# Fitting a nanobody to a DUF559 protein

The target is a bacterial DUF559 domain-containing protein, or possibly one domain of it. Its site combines helical surfaces rich in charged residues with a short strand.

Target sequence: MTDRIFNKNKTKEKRRSLRQKETEAEKITWNRLRGRKFMELKFRRQYSIGEYIVDFYCPELNLVVEIDGLIHFRKENREYDKVRTEFINSLGIKVVRFRNKEVLEDIDTVLAKLKDYISDKR

Starting nanobody: QVQLVESGGGSVQAGGSLRLSCVASGDISSVVAMGWFRQAPGKEREGVAALLTDDGRTYYADSVKGRFTVSLDNAKNTVYLQMNSLKPEDTALYYCAAVVRRPWNSVVLEYEPYWGQGTQVTVSA

Computed backbone of the complex, before any changes:
């Protein structure tokens, strides 16, 4: 009942701004991955692994793909991401990340580099 | 390649203490996190505690906060888990884990886990 009172609005506004930037990069990436458009691989977005939700998951490769933010105020998110990555890896799932900036600036290069990675692992 | 070797498991009565050790060897310069996981029979593996190697920050599962402490001795490449006020629910196989981050190419960062074989902790009522 009283948890709404303490500092939630300040933190929520900050998180909302960061999420808008990450959502745009996530949308750009998803538009390129969906429908097997990338290497004929099936990706799922906002997929649940244990208690955690990951940006994109490819079951055929057992691979998580995530977009990493660049903003200073993501310190708690980076720390959470490292612990979360450790858990996801505990299930035998590989994780790769791209910087948010690179997706926003040049998604074609990001996908070419991801293709290089995946082709080497096949 | 990173290898992890745990030790320090055993049996204790409720309220007791144990200290687990995990010695890391190999190419450990790219390790960005180390931690402890546990798995009780019939349950999923769960995170217990983690430590970030770049700034030393630690994280704990709610069920162990205030009772367990993770620490790193850089000189010995050893991560510890000090377990106090042990409860029967803490009975599990405890695994040391490390996460290596390495650039794969100019864009892709790869995260890869390494695991120890586990050490059994048994807490009797």
């Amino acid at each position: 009942m009283t948890d709404r009172i303490f500092n939630k609005n300040k933190t929520k506004e900050k998180r909302r701004s960061l999420r808008q930037k990450e959502t745009e990069a996530e949308k750009i990436t998803w538009n390129r991955l969906r429908g097997r458009k990338f290497m004929e691989l099936k990706f799922r977005r906002q997929y649940s692994i244990g208690e955690y939700i990951v940006d994109f998951y490819c079951p055929e490769l057992n691979l998580v793909v995530e977009i990493d933010g660049l903003i200073h105020f993501r310190k708690e998110n980076r720390e959470y991401d490292k612990v979360r990555t450790e858990f996801i890896n505990s299930l035998g799932i590989k994780v790769v990340r791209f910087r948010n900036k690179e997706v926003l600036e040049d998604i074609d290069t990001v996908l070419a580099k991801l293709k290089d990675y995946i082709s080497d692992k096949r | 390649q990173v290898q992890l070797v745990e030790s320090g498991g055993g049996s204790v009565q409720a309220g007791g203490s144990l200290r687990l050790s995990c010695v890391a060897s190999g190419d450990i310069s790219s390790v960005v996190a180390m931690g402890w996981f546990r798995q009780a029979p019939g349950k999923e593996r769960e995170g217990v505690a983690a430590l970030l190697t770049d700034d030393g920050r630690t994280y704990y599962a709610d069920s162990v906060k205030g009772r367990f402490t993770v620490s790193l001795d850089n000189a010995k490449n050893t991560v510890y888990l000090q377990m106090n006020s042990l409860k029967p629910e803490d009975t599990a196989l405890y695994y040391c884990a490390a996460v290596v981050r390495r650039p794969w190419n100019s864009v892709v960062l790869e995260y890869e886990p390494y695991w120890g074989q586990g050490t059994q902790v048994t807490v009797s009522a």

Numbering is sequential along each chain and follows no antibody scheme. All structures and binding outcomes here come from computed predictions, not measurements. Each variant is built on the template, meaning the best design so far.

## The CDR2 and CDR3 surfaces

What happens when the starting binder takes Asp55→Ser, Trp104→Tyr, Leu109→Tyr and Pro113→Met?

The predicted effect is positive, and this variant becomes the template. In CDR2, Ser55 replaces a like-charge approach to target Glu79 with a hydrogen bond, although binder Tyr59 loses contact with that glutamate. In CDR3, Tyr104 still lies against target Tyr117 and Asp120 and adds a hydrogen bond to the latter. Tyr109 keeps the backbone pairing with target Arg97 and also touches Arg99. Met113 spans target Glu86, Asn89 and Ser90, where proline meets only Asn89. Less repulsion and broader packing may both help, but no single mutation can claim the gain.

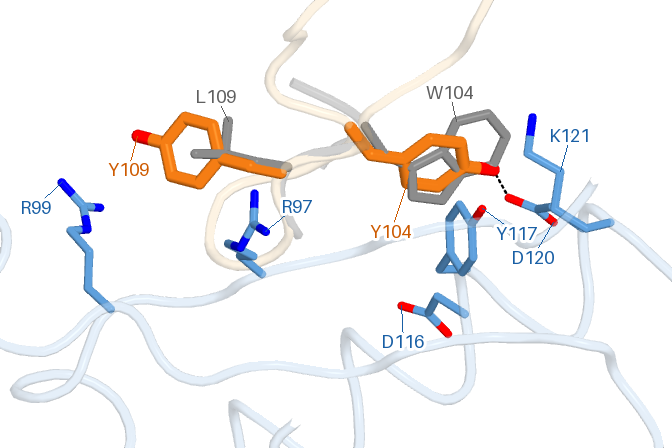
Trp104→Tyr and Leu109→Tyr near target Arg97, Arg99, Tyr117 and Asp120, with old side chains gray, new ones orange and target residues blue. Only one of the repeated predictions is pictured each time, with dashes for its possible hydrogen bonds; the description keeps to bonds found in a majority of the models.

How does the template respond to Asp54→Asn, Tyr59→Phe, Val99→Leu and Asn105→Phe?

The calculation strongly disfavors the set. In the template, Asp54 forms a salt bridge with target Lys82, Tyr59 touches target Val83, Val99 touches target Glu86, and Asn105 hydrogen-bonds to the backbone of target Lys113. Losing the charge or the hydrogen bond could be costly, but the variant cannot be placed reliably, so the cause stays open.

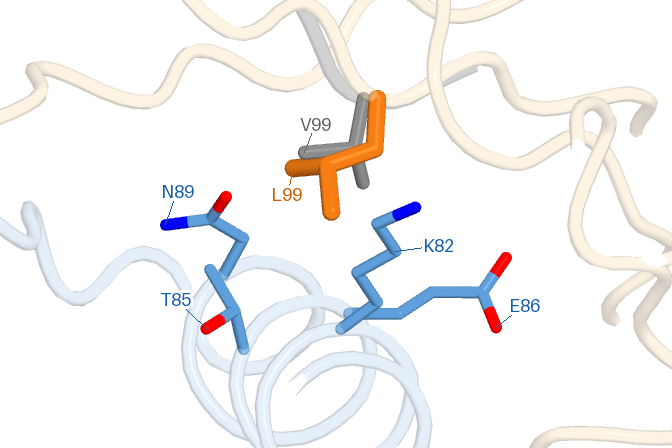
Val99→Leu, overlaid on the template's pose, near target Lys82, Thr85, Glu86 and Asn89.

What does Val107→Pro do on its own in CDR3?

It is predicted to be highly deleterious. Valine nestles against target Phe98, Val110 and Lys113, while the proline variant has no dependable binding geometry. Proline restricts the backbone and removes its amide hydrogen, which may distort the loop at this largely nonpolar patch.

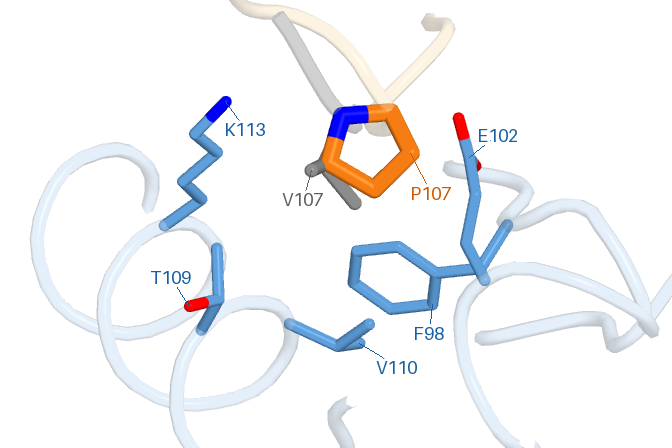
Val107→Pro beside target Phe98, Val110 and Lys113.

What follows from Tyr59→Arg in CDR2?

The mutation is predicted to be beneficial and joins the template. Arginine preserves tyrosine's contact with target Val83 and adds a salt bridge to Glu86; its hydrocarbon stem and charged tip appear to suit these neighbors. Elsewhere, binder Glu110 and Glu112 gain contacts with target Lys94, and the backbone of binder Tyr111 bonds to target Asn89, while framework Phe37 leaves target Glu86.

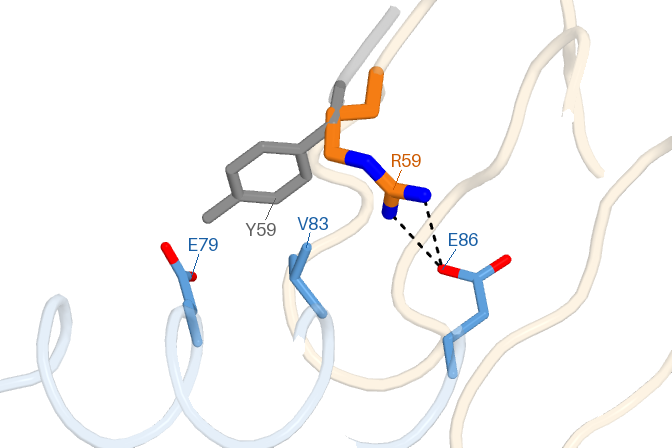
Tyr59→Arg with target Glu79, Val83 and Glu86.

## The target strand and its surroundings

How does Tyr111→Val in CDR3 fare?

Its predicted effect is strongly negative. Tyrosine lies across target Thr85, Val95 and Arg97. Valine retains the backbone pairing with Val95 and contact with Arg97, but loses the other packing and the bond to target Asn89. The binder shifts, and its Asp54 parts from target Lys82, suggesting that the large ring helps set the overall orientation.

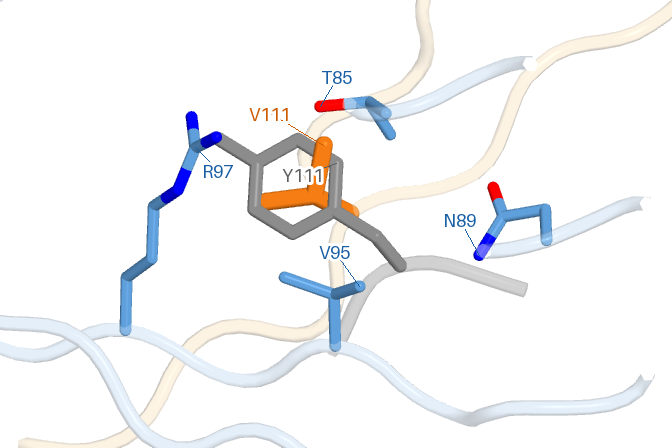
Tyr111→Val against target Thr85, Asn89, Val95 and Arg97.

What comes of combining Val107→Leu, Glu110→Ile, Glu112→Arg and Met113→Tyr?

This variant is heavily disfavored by the calculation. The template's Glu110 and Glu112 both form salt bridges with target Lys94, and Glu110 also engages target Lys121 and Tyr117. Removing both acids and adding a positive charge plausibly mismatches these lysines. With no trustworthy model of the complex, the added bulk at binder positions 107 and 113 is also a suspect.

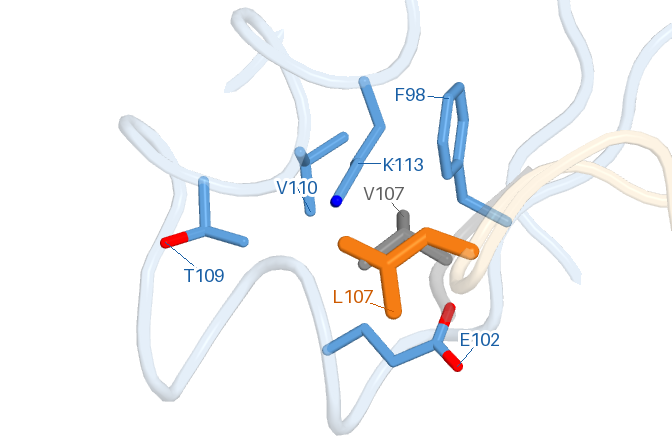
Val107→Leu near target Phe98, Val110 and Lys113.

Where do Ser55→Leu, Asn105→Ser, Tyr109→Gly and Tyr111→Gly lead?

Together they are predicted to be severely deleterious. The template's Tyr109 and Tyr111 pair backbone to backbone with target Arg97 and Val95. Glycines could loosen this stretch while stripping away ring packing, and leucine cannot make serine's hydrogen bond to target Glu79. These remain inferences, since the variant's placement is uncertain.

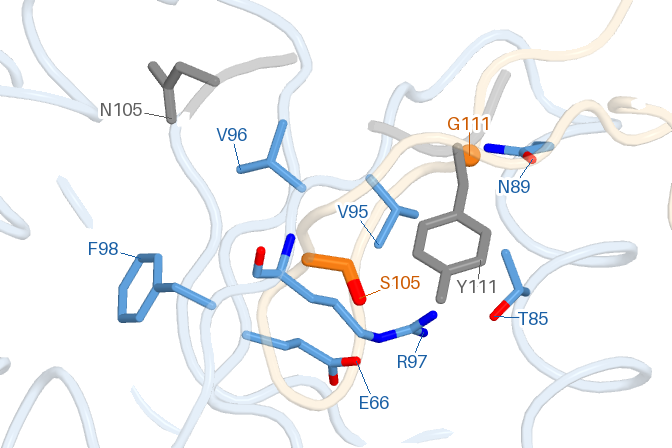
Asn105→Ser and Tyr111→Gly, overlaid on the template's pose, with target Thr85, Val95, Arg97 and Phe98.

And if the mutations are Ser55→Thr, Arg101→Leu, Tyr109→Pro and Glu112→Asp?

The predicted effect is sharply negative, and no clear binding arrangement emerges. Proline lacks an amide hydrogen and may disrupt the backbone pairing with target Arg97, while the shorter aspartate may reach target Lys94 less easily. Binder Arg101 has no stable target contact to lose, but neither its mutation nor Ser55→Thr is tested separately.

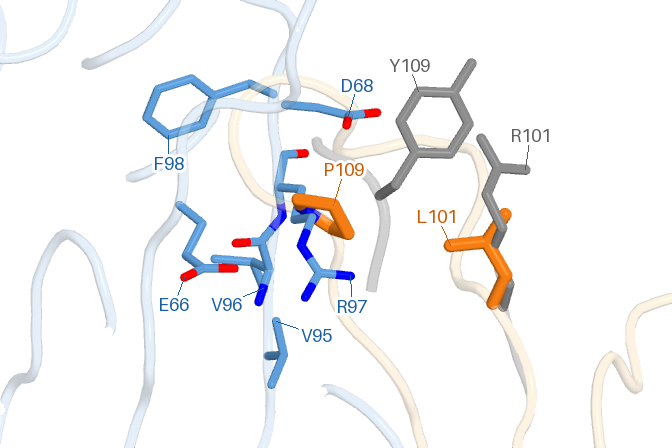
Tyr109→Pro and Arg101→Leu, overlaid on the template's pose, near target Glu66, Asp68, Val95 and Arg97.

## The helix from target Arg78 to Ser90

What results from Leu52→Ile, Arg59→Leu, Tyr109→Gln and Met113→Trp?

The calculation disfavors this combination by a wide margin. Ile52 loses leucine's hold on target Glu79 and Lys82, and Leu59 touches target Val83 but cannot bridge to Glu86. The binder shifts, with Trp113 meeting target Phe87 in place of methionine's partners, although Gln109 stays paired with target Arg97. Binder Arg101 also approaches that like-charged arginine. A poorer fit along the helix is a likely contributor.

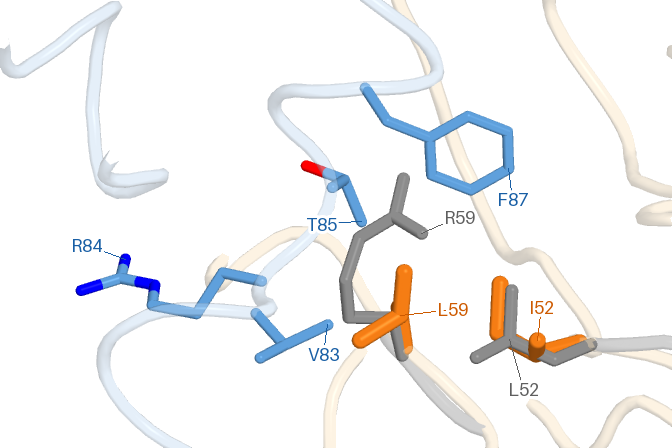
Arg59→Leu and Leu52→Ile near target Val83, Arg84, Thr85 and Phe87, with the old binder overlaid on the new pose.

What is the effect of Asp54→Glu in CDR2?

It is favored by the calculation and carried into the template. Aspartate pairs with target Lys82 alone, whereas glutamate bridges to both Arg78 and Lys82. The extra reach apparently outweighs a new like-charge approach between binder Arg102 and target Lys121, and the loss of framework Trp115's contact with target Ser90.

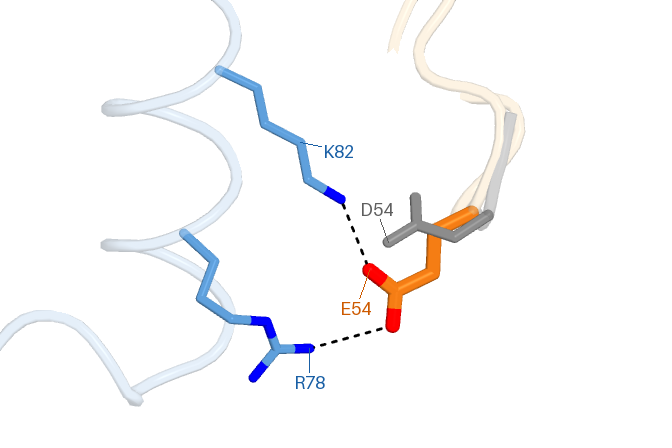
Asp54→Glu with target Arg78 and Lys82.

How does nearby Arg57→Asn compare with this template?

A large negative effect is predicted. The salt bridge to target Glu79 becomes a hydrogen bond from a neutral side chain, probably a weaker match for the acid. Farther off, binder Tyr111 loses its bond to target Asn89 and binder Glu112 its packing against target Lys94, though some framework contacts return.

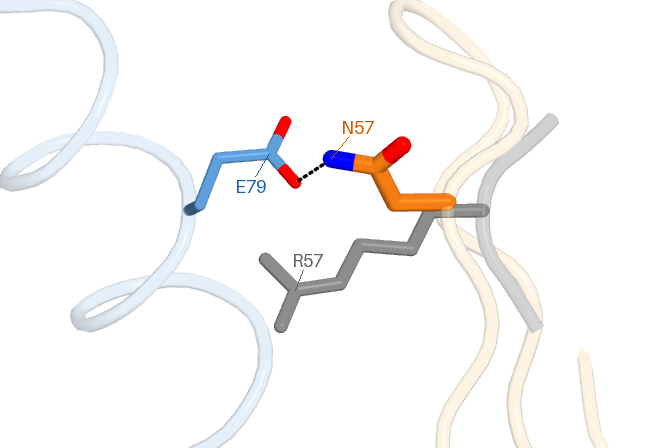
Arg57→Asn beside target Glu79.

What does Met113→Leu in CDR3 change?

Leucine is predicted to be markedly deleterious. It still touches target Asn89 and Ser90 but misses Glu86, which also loses its salt bridge with binder Arg59. Methionine's longer, unbranched chain seems better able to lie along this helix.

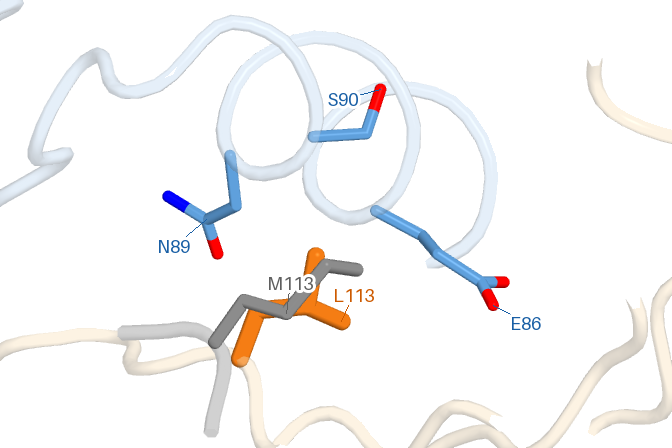
Met113→Leu along target Glu86, Asn89 and Ser90.

What about Arg57→Ala in CDR2?

The predicted effect is negative. Alanine only grazes target Glu79, so the salt bridge is gone, again suggesting that the charge matters. The penalty is smaller than with asparagine, a difference that the contacts at this position do not explain.

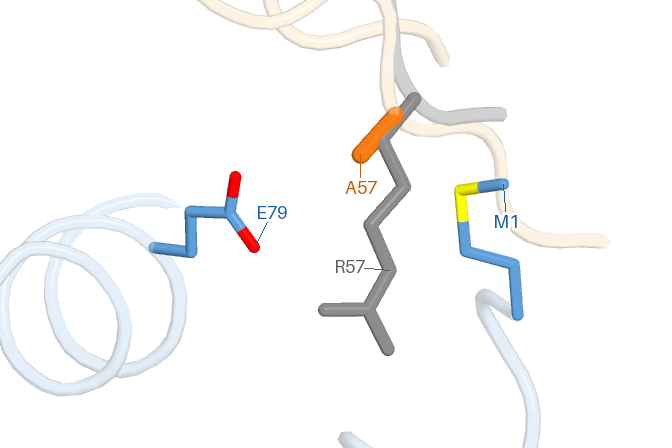
Arg57→Ala with target Met1 and Glu79.

How does Ser55→Tyr play out in the same loop?

It is strongly disfavored by the calculation. Tyrosine gives up serine's hydrogen bond to target Glu79 and rests against Lys75 instead. Salt bridges from binder Arg59 to target Glu86 and from binder Glu110 to target Lys94 also disappear, so the bulky ring may unsettle the wider interface.

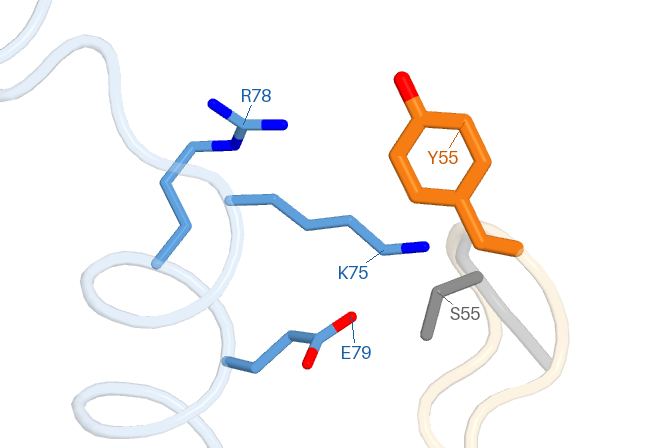
Ser55→Tyr near target Lys75, Arg78 and Glu79.

What do Glu54→Ser, Arg59→Lys, Ser106→Lys and Tyr111→Leu do together?

They are predicted to be very deleterious, leaving no reliable pose to inspect. Serine cannot reproduce the salt bridges to target Arg78 and Lys82, and leucine lacks the ring that covers the target strand. Binder Lys106 puts a positive charge where serine only brushes target Lys113, and Lys59 may meet target Glu86 differently. Any of these could contribute.

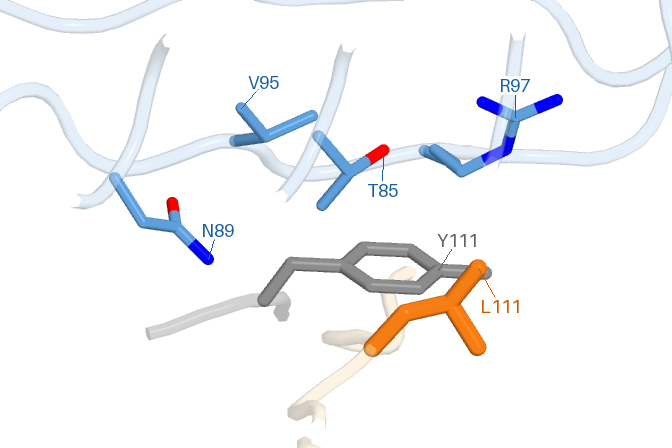
Tyr111→Leu against target Thr85, Asn89, Val95 and Arg97.

## The whole interface

The best design carries Asp54→Glu, Asp55→Ser, Tyr59→Arg, Trp104→Tyr, Leu109→Tyr and Pro113→Met. The calculation strongly favors it over the start and models its interface with confidence.

Final sequence: QVQLVESGGGSVQAGGSLRLSCVASGDISSVVAMGWFRQAPGKEREGVAALLTESGRTRYADSVKGRFTVSLDNAKNTVYLQMNSLKPEDTALYYCAAVVRRPYNSVVYEYEMYWGQGTQVTVSA

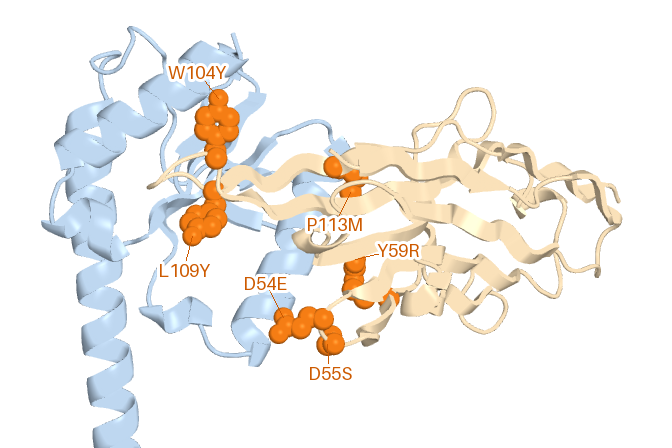
The final complex, with the target pale blue, the binder pale orange and side chains that differ from the start as orange spheres.

Along the target helix, the predictions favor complementary charges with enough reach: binder Glu54 for Arg78 and Lys82, binder Arg57 for Glu79, and binder Arg59 for Glu86. They also prefer a small hydrogen-bonding serine at binder position 55 and a flexible methionine at 113.

At the target strand, they favor backbone pairing through binder positions 109 and 111, with a tyrosine ring at 111 and valine nearby at 107. The favored design also has acids at 110 and 112 facing target lysines, and Tyr104 bonded to target Asp120, though these positions are only tested in combination.

The predictions argue against neutralizing the salt-bridging residues, putting a bulky side chain at 55, shrinking 111, or introducing proline, and possibly glycine, into binder positions 107, 109 and 111.